Engineer: A phenylalanine on one of the target's helices faces the binder, with an arginine about a turn away on either side. The target is a DUF374 domain-containing protein from an Anaerolineales bacterium, and the design is a 64-residue minibinder.

Target sequence: MRVIDRIKGLILAFYARIIQRTAPLTIEGWEHVSKAFAADNPILFTVWHGQQHLLFALAETYLDTSKFVLIVVGDHRQQVLESFAASIGVSTIPISMDDNSFAGARSLIELINELRKGRYSLIAPDGPDGPPRIPKRGTAFIANRAQALVIPLAAYSPFAYRLRRWDRYSLPLPFARIYCSVRPPFLVSRDADLDLLLEQITGEINIANERAEAMSKRRK

Starting binder: MDFFSEEKAKKYLELLKKGKLKSEKDVIIAAVIVFMSGNEKLIEEAKKYFKENGYEKLWKDLFE

Analyst: That is the target's F141, between R137 and R145. Every site residue numbered above 64 belongs to the target, and all mutations are in the binder. The structures and binding effects here are computed predictions, not measurements. Each variant is compared with the parent sequence, meaning the best design up to that point.

Engineer: What happens with I33M and D61E?

Analyst: I33, in binder helix 2, rests against the target's S101 and A105, while the backbone of D61, in helix 4, hydrogen-bonds to R145 and R190. Predicted affinity decreases, and the variant has no reliable docked position. Methionine may be too long to sit opposite such small residues, but either mutation could be responsible.

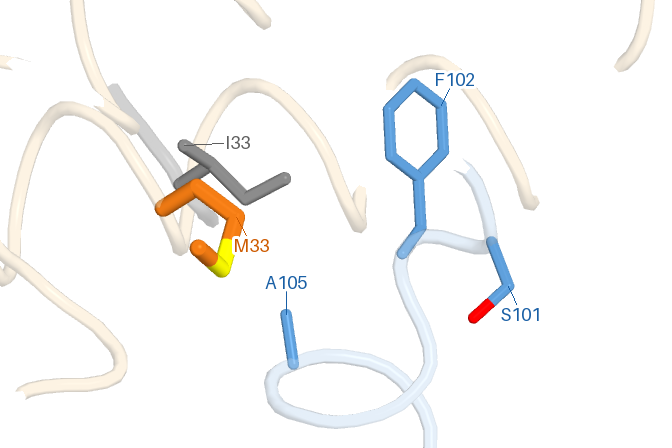
I33M near S101, F102 and A105, with the old side chain gray, the new one orange and target residues blue. Throughout, dashed lines are the polar contacts of just the one model drawn; the text goes by what most predictions agree on, which may be fewer bonds.

Engineer: And I28L with F63L?

Analyst: I28 in helix 2 only grazes the target's I109, and F63 in helix 4 lies against F141. The predicted effect is strongly positive, making this the parent sequence. L28 packs against I109, and L63 keeps the F141 contact. The binder's L62 also reaches I109 and I112, and D61 gains a backbone hydrogen bond to R116. The leucines may let helix 4 settle closer, though their contributions cannot be separated.

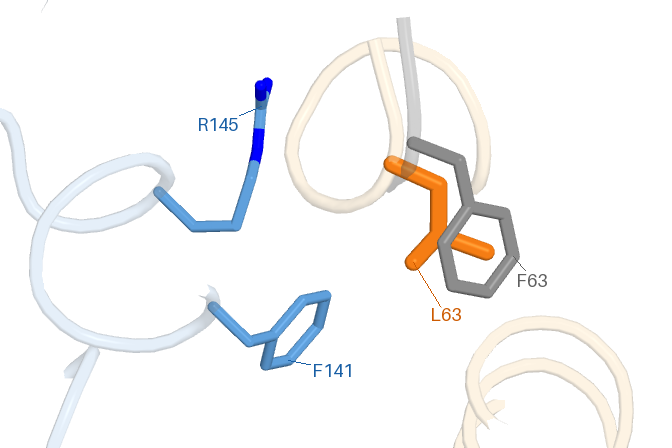
F63L beside the target's F141 and R145.

Engineer: What about M1T and F3L, in the N-terminal loop?

Analyst: M1 touches the target's M97, N100 and D129, with a backbone hydrogen bond to D129. F3 contacts I95, N100 and P128, and its backbone bonds to S101. Predicted affinity is essentially unchanged, so the parent sequence stays. T1 merely brushes D129 and K136, while L3 retains only the S101 bond. The lost packing apparently contributes little.

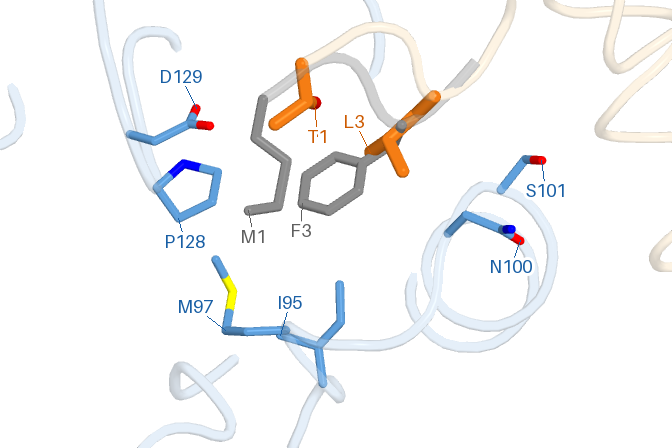
M1T and F3L among the target's I95, M97, N100, S101, P128 and D129.

Engineer: How does M36L with L62A compare?

Analyst: M36, in helix 2, lies against the target's R137 and F141, and L62 against I109 and I112. This pair is expected to hurt greatly and is dropped. L36 keeps F141 but loses its packing on R137, and A62 reaches neither isoleucine. Their backbone bonds to R137 and R145 survive, while those from M1 to D129 and D61 to R116 disappear. Reduced nonpolar contact at either position or both is a plausible cause.

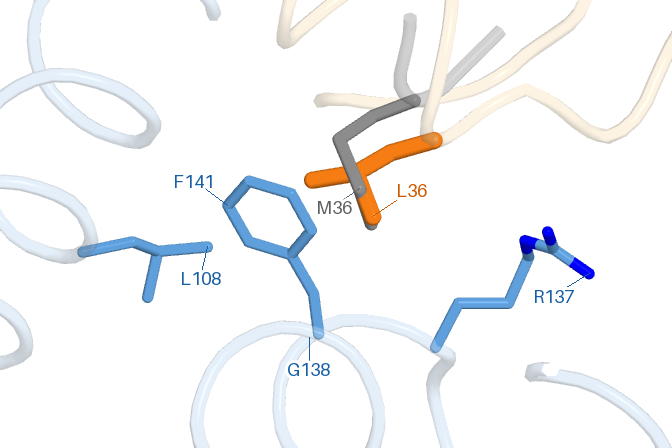
M36L with the target's L108, R137, G138 and F141.

Engineer: What does I29M do alone?

Analyst: I29, in helix 2, packs against the target's F102 and R106. Predicted affinity decreases sharply, so isoleucine stays. M29 keeps those partners and adds A105 and I109, but the binder's M1 and F3 lose contacts, including F3's bond to S101. A longer, more flexible side chain may shift how the binder sits. Touching more residues does not ensure a better fit.

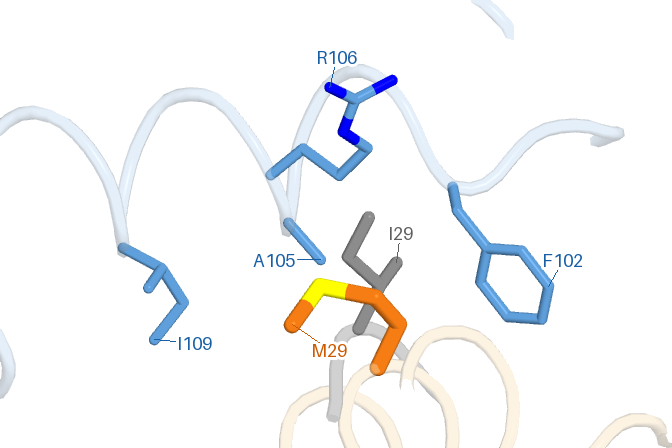
I29M facing the target's F102, A105, R106 and I109.

Engineer: Suppose F3M is paired with K8T.

Analyst: F3 has its contacts with the target's I95, N100, P128 and S101, and K8, in helix 1, leans on S101. The predicted effect is neutral, and neither is adopted. M3 keeps the backbone bond and packs against S101 and G104. T8 hardly reaches S101, and M1 loses D129. This edge of the interface seems to accommodate several arrangements.

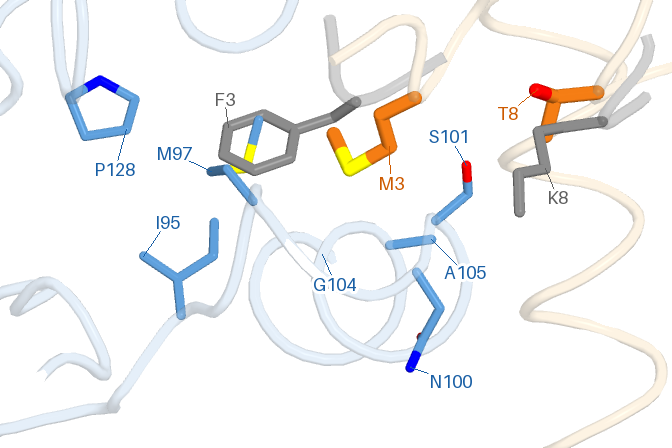
F3M and K8T near the target's I95, M97, N100, S101, G104, A105 and P128.

Engineer: And reversing that charge, with K8E?

Analyst: Again the lysine starts against the target's S101. Predicted affinity holds about level, leaving the parent sequence as it is. E8 packs against S101 and hydrogen-bonds to it, and the binder's D2 and F3 pick up K136 and D99, respectively. However, F3 loses its S101 bond and M1 loses D129, so gains and losses may cancel.

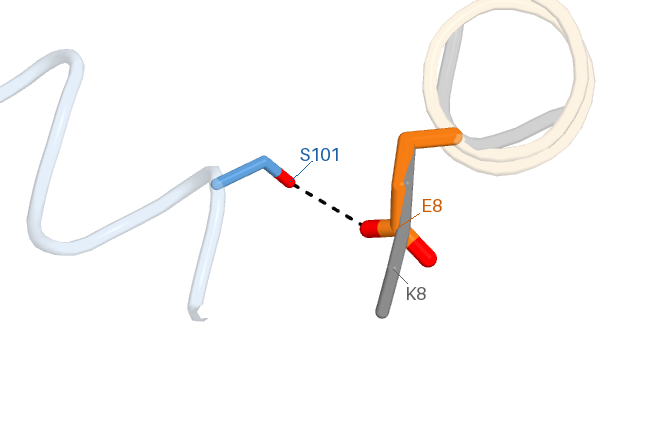
K8E next to the target's S101.

Engineer: What about E64D at the C-terminus?

Analyst: In the parent sequence, E64 makes a backbone hydrogen bond to the target's R145. The mutation is expected to help and is carried forward. D64 keeps that bond, and L62 now packs against R145 too. The shorter side chain preserves the negative charge and may let the tail lie more snugly by the arginine.

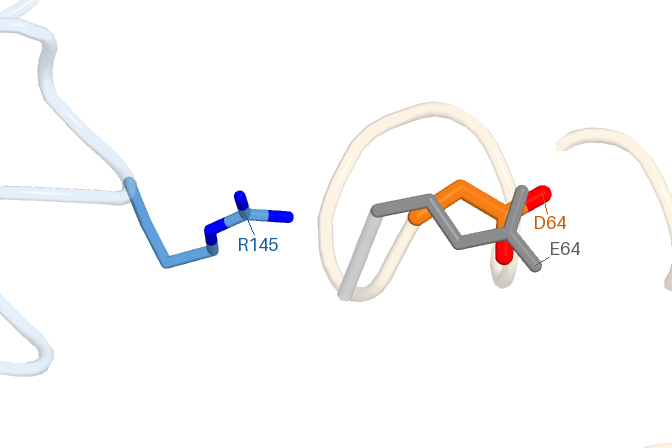
E64D beside the target's R145.

Engineer: How do F3P and F35Y fare together?

Analyst: F3 still touches the target's I95, N100 and P128 and bonds to S101, while F35, in helix 2, meets F141. Predicted affinity increases, and both join the parent sequence. P3 packs against N100 and S101, though proline lacks the backbone NH to donate a hydrogen bond. Y35 stays on F141, K8 gains a salt bridge to D99, and M1 loses most of its contact. Proline may stiffen the loop, or tyrosine may suit a partly exposed spot; neither is isolated.

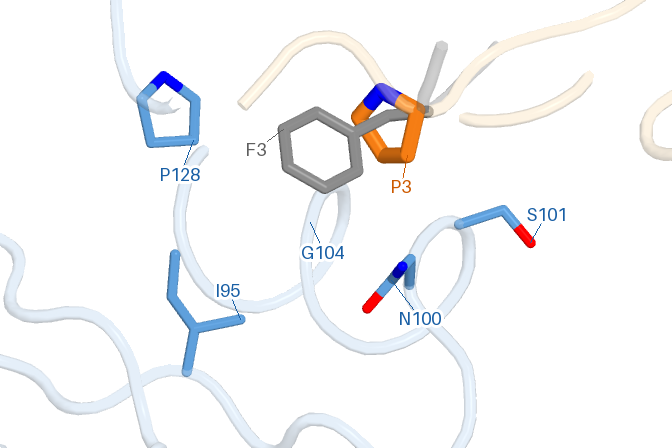
F3P near the target's I95, N100, S101, G104 and P128.

Engineer: What follows from D2G with D61R?

Analyst: D2, in the N-terminal loop, touches the target's K136, and D61's backbone bonds to R116. The predicted effect is negative, so both aspartates remain. G2 makes no stable contact, while R61 preserves the backbone bond. Both mutations remove negative charge near basic target residues, which could be the cost, as could a floppier loop.

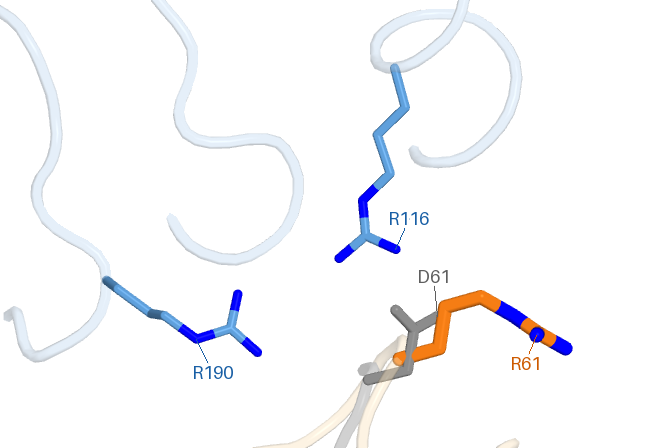
D61R with the target's R116 and R190.

Engineer: What if K8E is combined with I33V?

Analyst: K8 now has its salt bridge to the target's D99 and touches S101, while I33 contacts S101 and A105. This combination is expected to help and becomes the parent sequence. E8 hydrogen-bonds to S101, V33 packs against that serine, and I29 gains A105. P3 loses N100, and Y12 loses its hydrogen bond to D99. The smaller valine may let helix 2 sit closer. K8E alone is neutral, which points toward valine, but that comparison uses a different parent sequence.

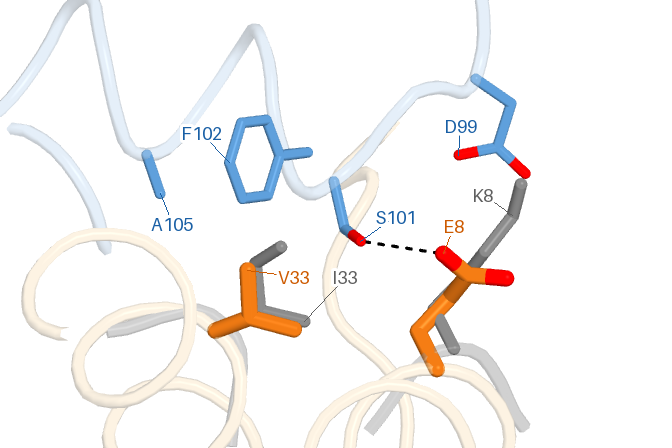
K8E and I33V around the target's D99, S101, F102 and A105.

Engineer: How about two aromatics, I29F and L62F?

Analyst: I29 at this stage contacts the target's F102, A105, R106 and I109. L62 covers I109 and I112, with a backbone bond to R145. Predicted affinity decreases, and the pair is set aside. F29 keeps the same partners, while F62 extends to N113 and R116 but loses the R145 bond. The ring may displace helix 4, although position 29 could also matter, given the result with methionine.

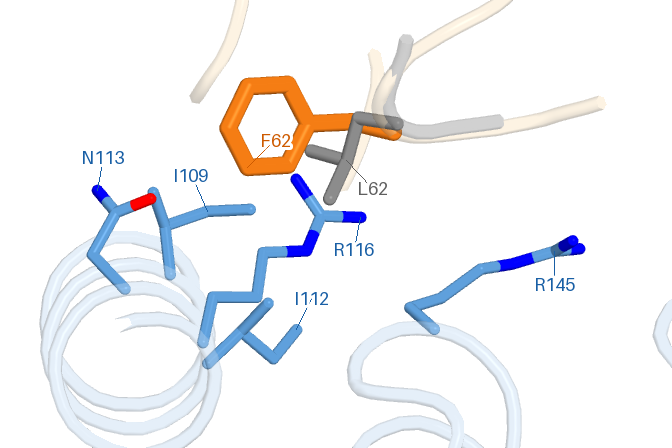
L62F among the target's I109, I112, N113, R116 and R145.

Engineer: And the polar pair M36D and L63Q?

Analyst: M36 packs against the target's L108, R137 and F141 and has a backbone bond to R137. L63 also rests on F141. The predicted effect is strongly negative, with no dependable model of the complex, and neither is kept. Burying polar groups against an aromatic ring probably costs them their hydration with little in return, even with R137 nearby.

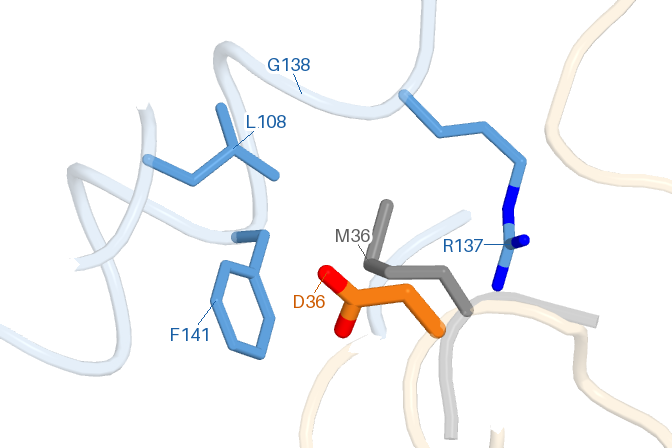
M36D with the target's L108, R137, G138 and F141, the variant overlaid on the earlier design's pose.

Engineer: What do M1S and F4K do to the loop?

Analyst: M1 only skims the target's D129, G130 and K136, whereas F4 packs against S101, A105 and L108. The pair is expected to hurt, so the parent sequence stands. S1 has no lasting contact, K4 just brushes D99, and E8 loses its S101 bond. Losing F4's nonpolar packing seems the likelier cause, though the mutations come together.

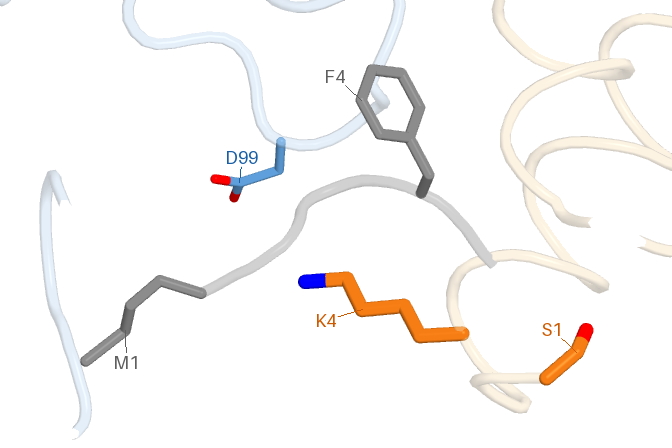
F4K and M1S with the target's D99, the old binder overlaid on the new pose.

Engineer: What about Y12W with L63M?

Analyst: Y12, in helix 1, sits against the target's F102, and L63 against F141. Predicted affinity decreases greatly, and both are discarded. W12 and M63 keep those partners, and M63 adds a backbone bond to R145. But the binder's D26 loses F102, I29 and L62 both lose I109, and K25 approaches the similarly charged R106. Either replacement may push the binder out of register.

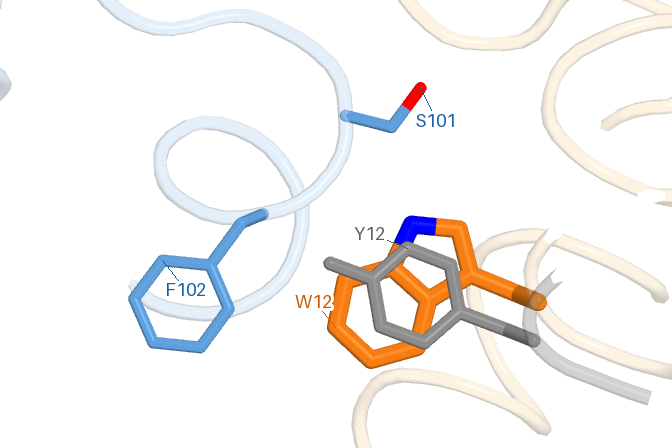
Y12W beside the target's S101 and F102.

Engineer: And V32L?

Analyst: V32, in helix 2, nestles among the target's A105, I109 and F141. This mutation is expected to hurt severely, and valine stays. No trustworthy binding pose emerges, so the new contacts are unknown. The space probably fits valine too closely to admit leucine's extra carbon and longer reach.

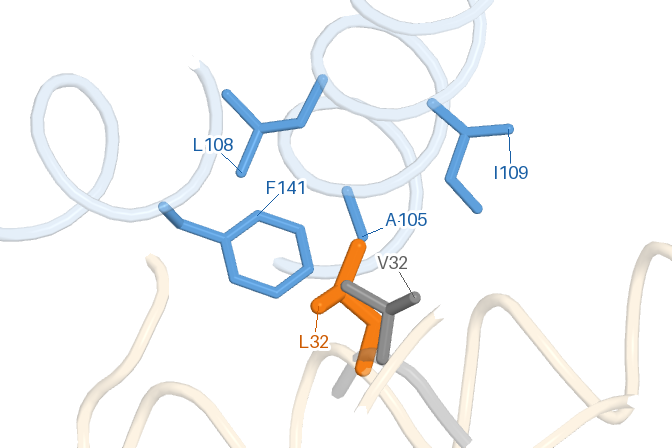
V32L among the target's A105, L108, I109 and F141.

Engineer: Which design is best overall?

Analyst: The one carrying F3P, K8E, I28L, I33V, F35Y, F63L and E64D. Its predicted affinity is far higher than the starting binder's, and its interface is modelled with confidence.

Final binder: MDPFSEEEAKKYLELLKKGKLKSEKDVLIAAVVVYMSGNEKLIEEAKKYFKENGYEKLWKDLLD

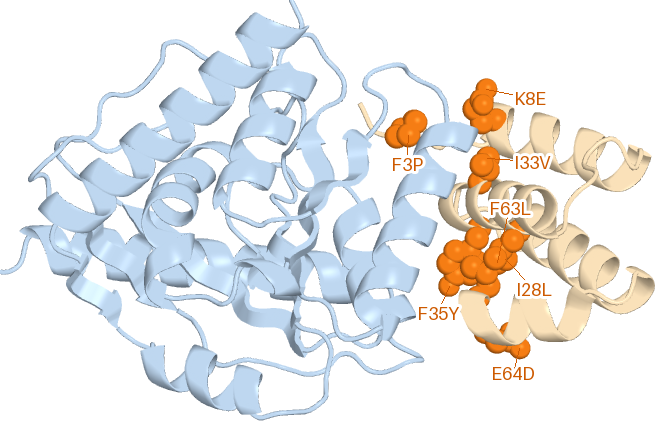
The final complex, with the target pale blue, the binder pale orange and side chains that differ from the start as orange spheres.

Engineer: So what does this target want from a binder?

Analyst: The predictions favor closely fitted nonpolar side chains along the target helix from S101 to I112 and around F141. The clearest preferences are the binder's V32 and I29, both compact and branched. Paired mutations also support F4 against L108, Y12 against F102, V33 against S101, L28 and L62 against I109, and Y35, M36 and L63 around F141.

At the C-terminus, they favor backbone hydrogen bonds to the target's R116, R145 and R190, with aspartate at binder position 64 and possibly 61. Positions 1, 3 and 8 appear more tolerant. The changes to avoid are longer side chains at 29 and 32 and, on less direct evidence, extra bulk at 12 and 33, shrinking or enlarging L62, and polar or charged replacements at 4, 36 and 63.